# Nanobody substitutions against a Chlorobium YbjN domain-containing protein

The target is a YbjN domain-containing protein from Chlorobium.

Target sequence: MRLAQLLEAFIEDIGWKDQLEIIEDEGISRLAVRLSVGNRSYRLMLEGYEMQHWLVLCLYAPFTVRASKFVDACMLFNFINSSYSYSGNISVADDGIICYKQIVDLDDTGAEIALIYNMLHAAVNMYERNADEIEDVAVNEARYEDVRKDIERKTDQSGLTENEG

Starting nanobody, numbered sequentially along the chain: QVQLQESGGGLVQAGGSLRLSCAASGYIDGIAKIGWYRQAPGKEREFVAAILLGRITVYADSVKGRFTISRDNAKNTVYLQMNSLKPEDTAVYYCAALQLGRETRRYWGQGTQVTVSS

Modelled complex:
């Protein structure tokens, strides 16, 4: 259970032991916790697939896309995904659930907790920079075209790229 | 390479408040987790609260709603505001940091005593 051991090492000395589920007969380990970033609470899911050697991170937004807003939200998510090389991608499911997801294949690579922190860093950065615009498009009345320029301005001012990951 | 200095401990009556400080200095780049742990005499060290990646807060169940962790970026200082203190909060409180880089390194402060009298 190499990925289970990695997840255990990540949560070592944190009070998340009760949120780690190990499903030995499926070769799956799952951590599900809430994270507070600014004024928003996100749900983190980390999964290790021992047979495939996959480490999967999902970071779920604390709001959903209203049915009438799907087109604008999909355009915004495509813009974010295509304009900045985040390690993962943001998308919306049919029920409006918004997820940033990254899958890393750990076949022959070393698996250290720094990888988990790097994956989490990218996910949190994506939401910290874009959550206001995402919420405005998903829940409120903003159109994709109106918020796109705000995202471009924030990225330019930060001097950071999300290509590293 | 990272030095952690705790302050703010002391004696307080149950129901009172204290604010602990942890000043970080030295080569502080790459700190992924910084937070507070405590150890009462004869007991194992336990997690209290931490800030991950400079902005994610995590709390032990035993302190949620009573303790607040925060950070002053300008001073490279992490704070633990402890309210509604109980005698079971009596312990030595340690600041600890996890630094990622070519190798993962963990640093501990020297500790500060918190004593809550009934």
């Amino acid at each position: 259970m190499r990925l289970a051991q990695l997840l255990e090492a990540f949560i070592e000395d944190i009070g998340w032991k009760d949120q780690l589920e190990i499903i030995e007969d499926e070769g799956i380990s799952r951590l599900a916790v809430r994270l507070s970033v600014g004024n928003r609470s996100y749900r983190l899911m980390l999964e290790g697939y021992e047979m495939q050697h996959w480490l999967v991170l999902c970071l779920y937004a604390p709001f959903t896309v209203r049915a009438s807003k799907f087109v604008d939200a999909c355009m915004l998510f495509n813009f974010i995904n295509s304009s900045y090389s985040y390690s993962g991608n943001i998308s919306v499911a049919d029920d409006g659930i918004i997820c940033y997801k990254q899958i890393v294949d750990l076949d022959d690579t070393g698996a250290e907790i720094a990888l988990i922190y790097n994956m989490l860093h990218a996910a949190v950065n994506m939401y910290e920079r874009n959550a206001d615009e995402i919420e405005d498009v998903a829940v409120n009345e903003a159109r994709y075209e109106d918020v796109r320029k705000d995202i471009e301005r924030k990225t330019d001012q930060s001097g950071l790229t999300e290509n590293e990951g | 390479q990272v030095q952690l200095q705790e302050s703010g401990g002391g004696l307080v009556q149950a129901g009172g408040s204290l604010r602990l400080s942890c000043a970080a200095s030295g080569y502080i780049d790459g700190i992924a987790k910084i937070g507070w742990y405590r150890q009462a005499p004869g007991k194992e060290r336990e997690f209290v609260a931490a800030i991950l990646l400079g902005r994610i807060t995590v709390y032990a169940d035993s302190v949620k709603g009573r303790f607040t962790i925060s950070r002053d970026n300008a001073k490279n200082t992490v704070y633990l505001q402890m309210n509604s203190l109980k005698p079971e909060d009596t312990a030595v409180y340690y600041c600890a940091a996890l630094q990622l880089g070519r190798e993962t390194r963990r640093y501990w402060g020297q500790g500060t005593q918190v004593t809550v009298s009934s």

Every structure and binding outcome described here was computed rather than measured.

## 1. Candidate I56N

I56N, in the nanobody's CDR2, was predicted to be very harmful. The original isoleucine lay against target L35, on a strand, and L120 and V124, on a helix. With asparagine, no reliable bound arrangement emerged. A polar amide is a poor match for those aliphatic side chains, which probably needed a hydrophobic partner. The starting design remained the incumbent.

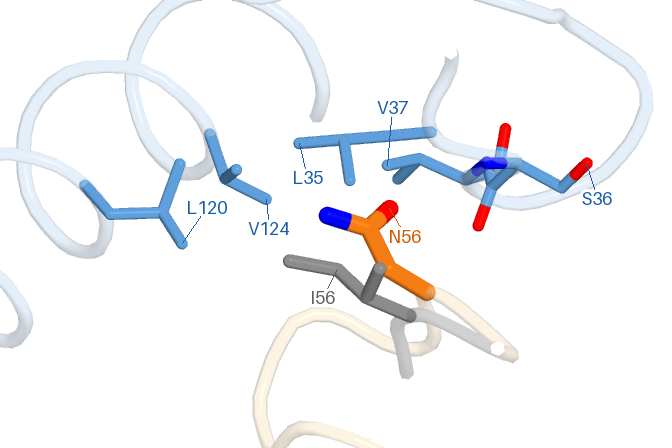
I56N laid onto the earlier design's pose, with the old side chain gray, the new one orange and target L35, S36, V37, L120 and V124 blue. Throughout, dashed lines are the polar contacts of just the one model drawn; the text follows the consensus of the predictions, so the two can differ.

## 2. Candidate L98I

The CDR3 substitution L98I was predicted to be harmless, though no improvement. Leucine had rested on target Y117, whereas isoleucine touched target D13 and I113, and the binder's T104 also reached I113. The isomer apparently traded one set of contacts for another of similar value. It was not kept.

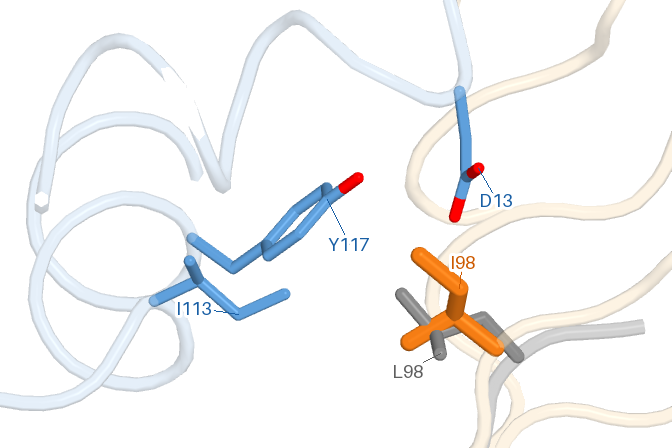
L98I with target D13, I113 and Y117.

## 3. Candidate R55G

Replacing CDR2's R55 with glycine was predicted to be severely harmful. The arginine had worked along the target helix, lying against V124, hydrogen bonding to N125 and forming a salt bridge with E128. Glycine can supply none of that and also makes a loop more flexible, so either effect could explain why the complex could no longer be modelled with confidence. Arginine stayed.

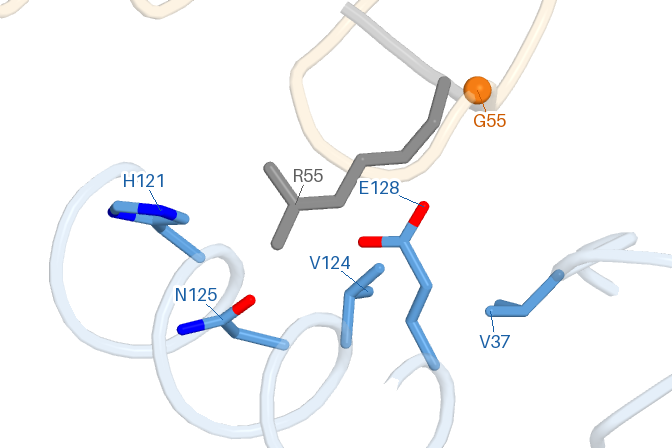
R55G with target V37, H121, V124, N125 and E128.

## 4. Candidate L53Y

L53Y, also in CDR2, was predicted to be highly harmful and was discarded. Leucine had nestled among Y117, L120 and H121 on one face of the target helix, but the tyrosine variant had no convincing placement on the target. The longer, rigid ring and its hydroxyl may have been too much for a space that suited a compact aliphatic group.

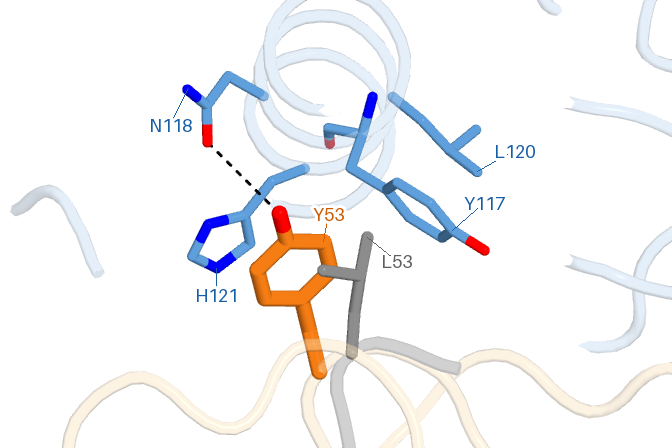
L53Y with target Y117, N118, L120 and H121.

## 5. Candidate R106H

In CDR3, R106H was predicted to be harmless, leaving the design about level with the incumbent. Arginine's salt bridge with the target loop residue D13 became a hydrogen bond from histidine. Meanwhile, binder K33 gave up its hydrogen bond to the backbone of target E12 and formed its own salt bridge with D13, and binder L52 gained contact with target I14. D13 thus kept polar partners, which may have offset the loss. The substitution was not adopted.

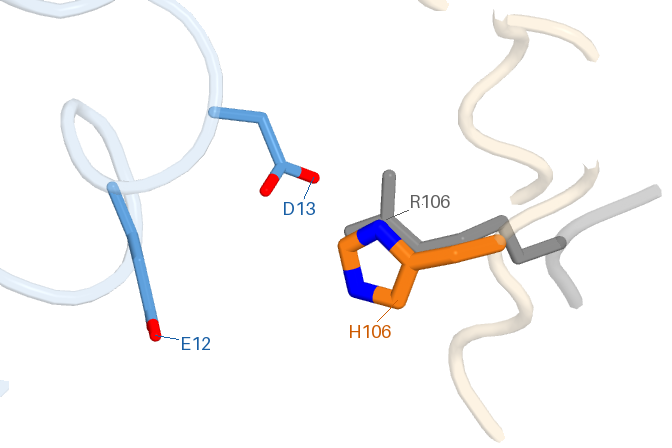
R106H with target E12 and D13.

## 6. Candidate R55S

The prediction for R55S was that it would be very harmful. As with glycine, no dependable complex was found. Serine can hydrogen bond, but it is uncharged and probably too short to cover target V124 or reach N125 and E128 as arginine had. Polarity alone did not seem to be enough here, and the incumbent stood.

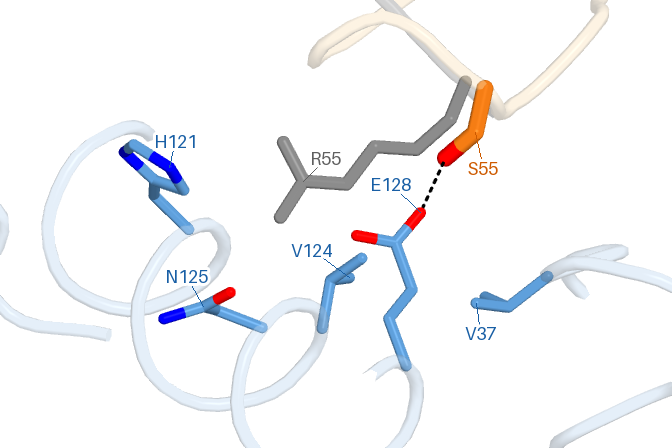
R55S with target V37, H121, V124, N125 and E128.

## 7. Candidate K33A

K33A, in CDR1, was predicted to be helpful. Lysine had hydrogen bonded to the backbone of target E12 and leaned on I14, while alanine only grazed Y117. Around it, though, binder L52 gained contact with target I14 and binder L98 with target D13. One reading is that holding a charged group beside hydrophobic I14 had cost more than the hydrogen bond repaid. This candidate became the incumbent.

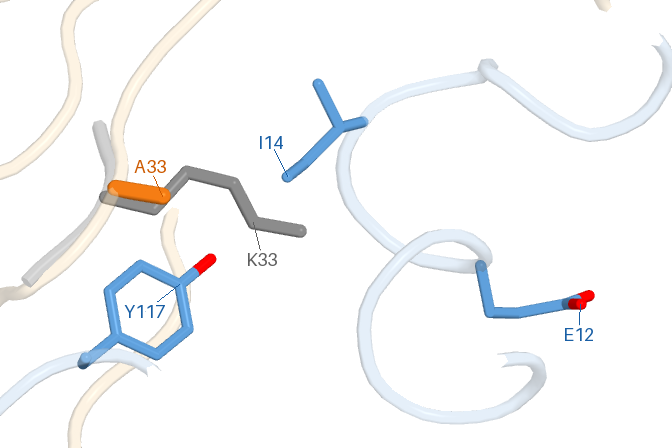
K33A with target E12, I14 and Y117.

## 8. Candidate R106L

On the new A33 background, R106L was predicted to be strongly harmful. Arginine had both lain against target D13 and paired with its charge, whereas leucine made no lasting contact with the target. A new contact between binder L52 and target Y117 did not compensate. Histidine had at least offered D13 a hydrogen bond, so the aspartate appeared to need a polar partner, perhaps more so with K33 gone. R106 was retained.

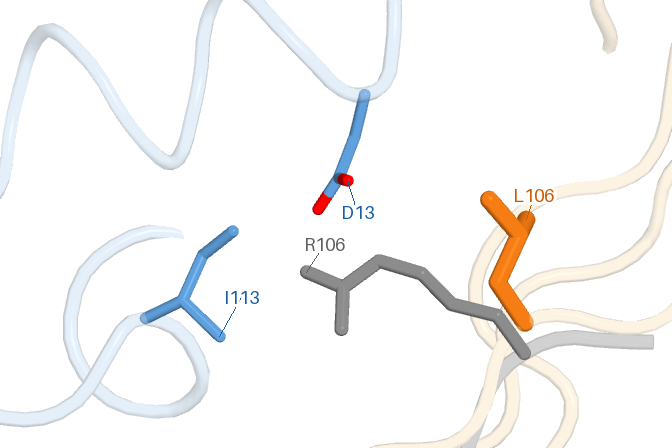
R106L with target D13 and I113.

## 9. Candidate T57V

T57V, in CDR2, was predicted to be harmless, with no real gain. Threonine's link to the target was a backbone-to-backbone hydrogen bond with the strand residue S36, and valine preserved it. The two side chains have nearly the same shape, so the result suggested that the hydroxyl contributed little. The incumbent was unchanged.

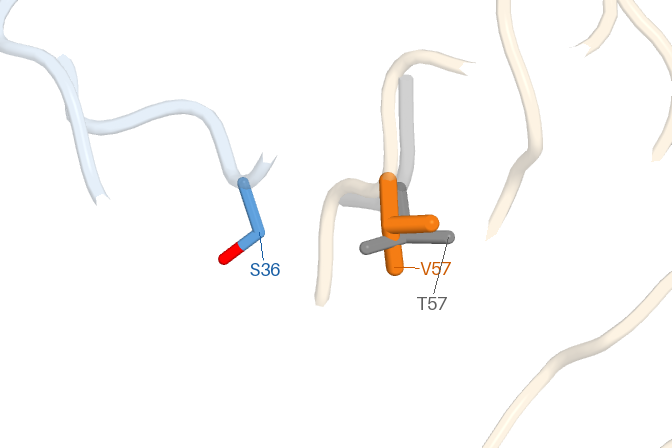
T57V with target S36.

## 10. Candidate L100M

Methionine in place of CDR3's L100 was predicted to be harmful. Both residues touched I113, A114 and Y117 on the target helix, and the variant even added a contact between binder L52 and target Y117. The contacts therefore did not explain the decline, although a more flexible side chain might pay more to settle into the same spot. Leucine was kept.

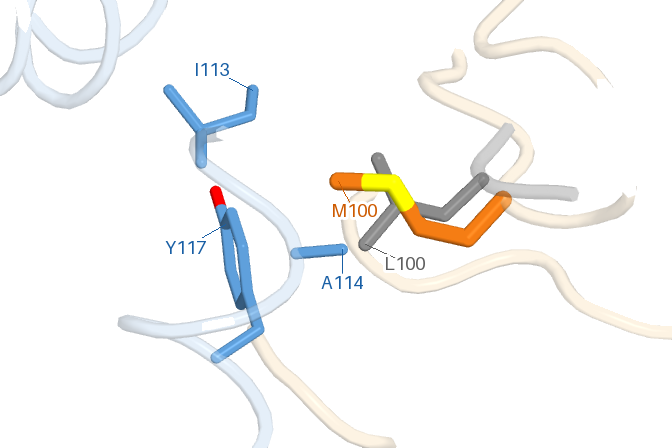
L100M with target I113, A114 and Y117.

## 11. Candidate T57H

Like valine before it, T57H was predicted to be harmless without being an advance. The main-chain hydrogen bond to target S36 survived, and the imidazole found no additional partner. The position seemed to accept quite different shapes, as expected where the backbone makes the contact. This candidate was not carried forward.

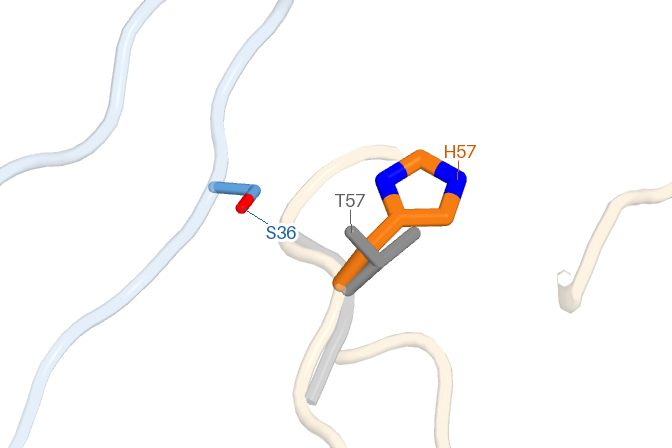
T57H with target S36.

## 12. Candidate I56T

I56T was predicted to be extremely harmful, and the incumbent held. Isoleucine had bridged target L35, L120 and V124, but the threonine variant could not be placed reliably. Threonine retains isoleucine's branching near the backbone while being smaller and more polar. Together with the asparagine result, this pointed to a need for nonpolar bulk between the target's strand and helix.

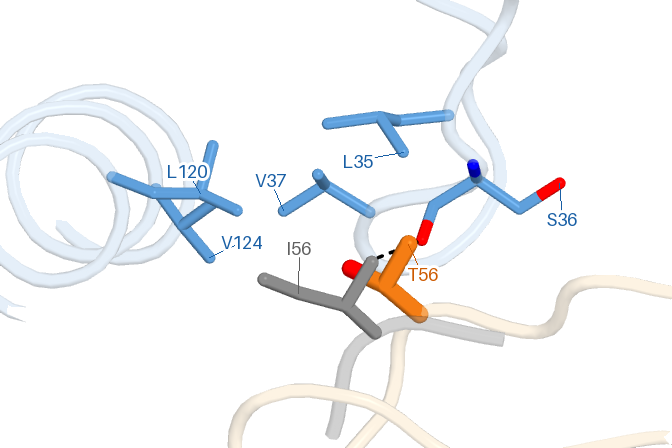
I56T with target L35, S36, V37, L120 and V124.

## 13. Candidate L98P

Proline at CDR3 position 98, L98P, was predicted to be very harmful. In the incumbent, leucine touched target D13, I113 and Y117, and proline kept only D13. The changes spread: binder L53 lost target L120, and binder R106 lost its salt bridge with D13. New contacts, from binder F47 to target W16 and from R106 to the E12 backbone, did not make up for this. Since isoleucine had been tolerated, proline's short reach and constrained backbone were plausible causes. L98 stayed.

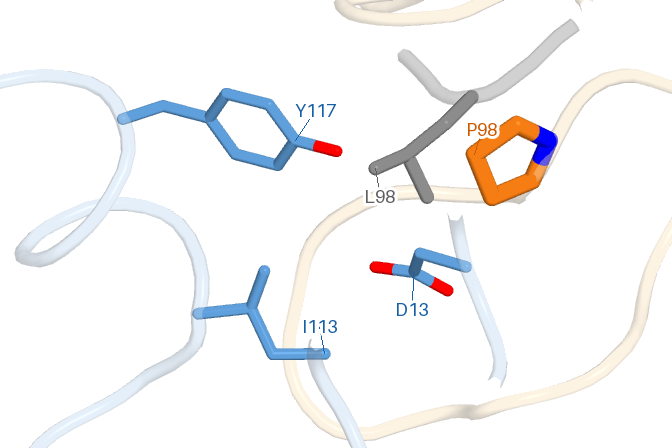
L98P with target D13, I113 and Y117.

## 14. Candidate T57R

T57R was predicted to be helpful. Arginine maintained the backbone hydrogen bond with target S36, and it also lay against S36 and hydrogen bonded to the backbone of G38, in the loop beyond the strand. Its length and hydrogen-bond donors likely gave it access to a partner that threonine, valine and histidine had not engaged. The design carrying A33 and R57 became the incumbent.

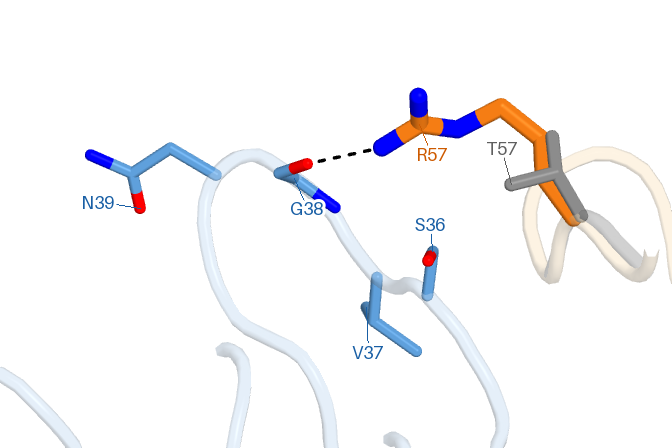
T57R with target S36, V37, G38 and N39.

## 15. Candidate V58I

For V58I, in CDR2, the prediction was a harmless change with no clear benefit. Valine had touched target W16, and the slightly larger isoleucine reached I14 and L35 as well. Binder L52 also picked up target Y117. There was evidently room for the extra carbon, but broader contact did not translate into better predicted binding. Valine remained.

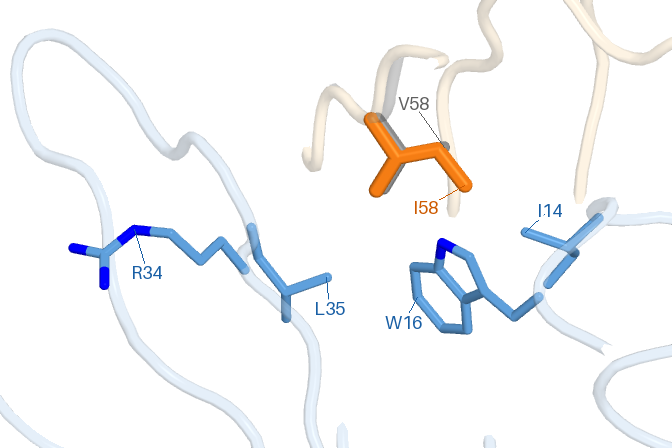
V58I with target I14, W16, R34 and L35.

## 16. Candidate R55V

R55V was predicted to be harmful, though less drastically than glycine or serine had been in the starting design. In the incumbent, R55 hydrogen bonded to target H121 and both rested on E128 and formed a salt bridge with it. Valine only touched E128. Its neighbors also loosened, with binder I56 losing target V37 and binder R57 losing its packing against S36.

All three replacements suggested that arginine's reach and charge mattered. The milder result could have reflected valine's bulk or the changed background. The substitution was dropped.

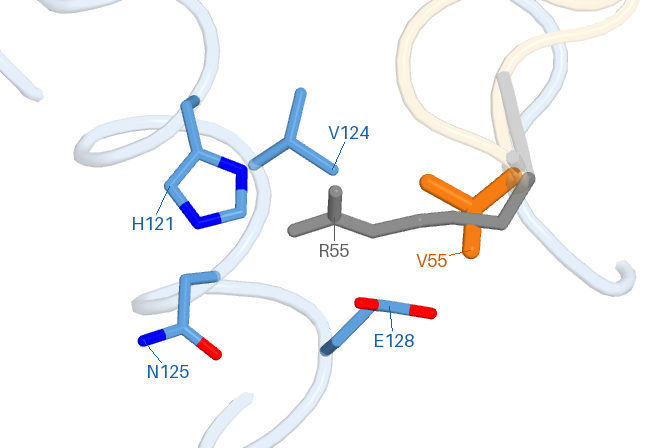
R55V with target H121, V124, N125 and E128.

## 17. Candidate A33L

Enlarging CDR1's A33 to leucine, A33L, was predicted to be helpful. Where alanine had merely brushed target Y117, leucine settled against D13 and I14 in the target loop, and binder L52 gained contact with Y117. That L52 contact had also appeared in harmless and harmful candidates, so leucine's own packing was the likelier explanation. It seemed to restore the contact lysine had made with I14 without bringing back the charge. This candidate became the incumbent.

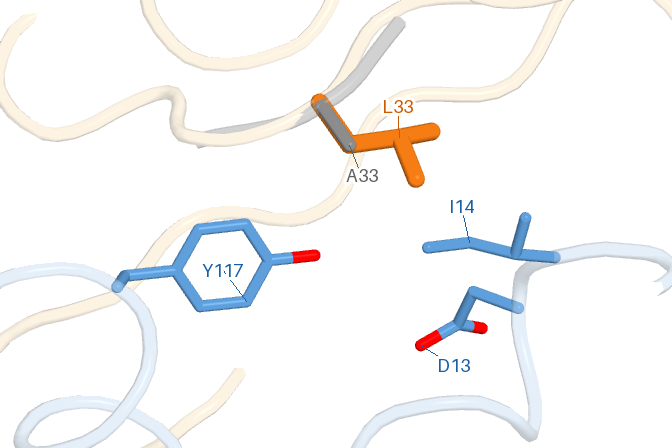
A33L with target D13, I14 and Y117.

## The best design and what the predictions favored

The best design overall differed from the start by K33L, reached through alanine, and T57R. It was predicted to be a large improvement, and its interface was modelled with confidence.

Final sequence: QVQLQESGGGLVQAGGSLRLSCAASGYIDGIALIGWYRQAPGKEREFVAAILLGRIRVYADSVKGRFTISRDNAKNTVYLQMNSLKPEDTAVYYCAALQLGRETRRYWGQGTQVTVSS

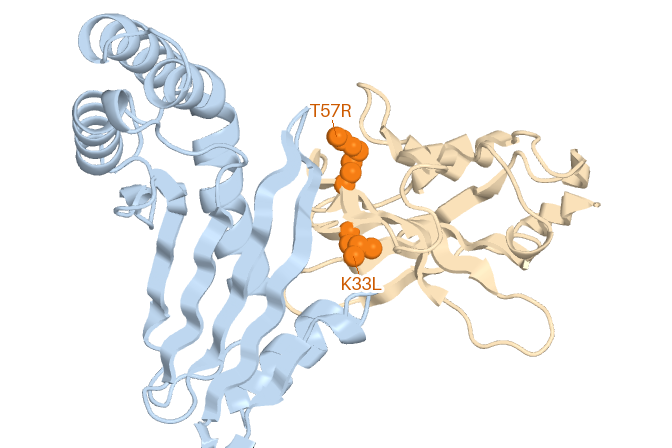
The whole final complex, with the target pale blue, the binder pale orange and the side chains that differ from the start shown as orange spheres.

The predictions favored a hydrophobic center built from aliphatic side chains. Binder I56 spanned target L35, V37, L120 and V124, while binder L53 and L100 covered the helix from I113 to H121. Binder A32, L52 and L98 joined those two leucines around target Y117. Against the target's D13–W16 loop, leucine was preferred at binder position 33, with framework Y37 and F47 also in contact, although those were never varied. Position 58 accepted valine or isoleucine, and position 98 leucine or isoleucine.

Around that center, the predictions favored long, positively charged side chains with specific partners. Binder R55 engaged target H121 and E128, binder R57 added the G38 backbone to its main-chain pairing with S36, and binder R106 formed salt bridges with target E12 and D13. Histidine was tolerated at 106, but was tested only while K33 was present.

The predictions argued against small polar residues at binder position 56, short uncharged ones at 55, tyrosine at 53, proline at 98, methionine at 100 and leucine at 106. They also disfavored lysine at 33, despite the acidic target residues nearby.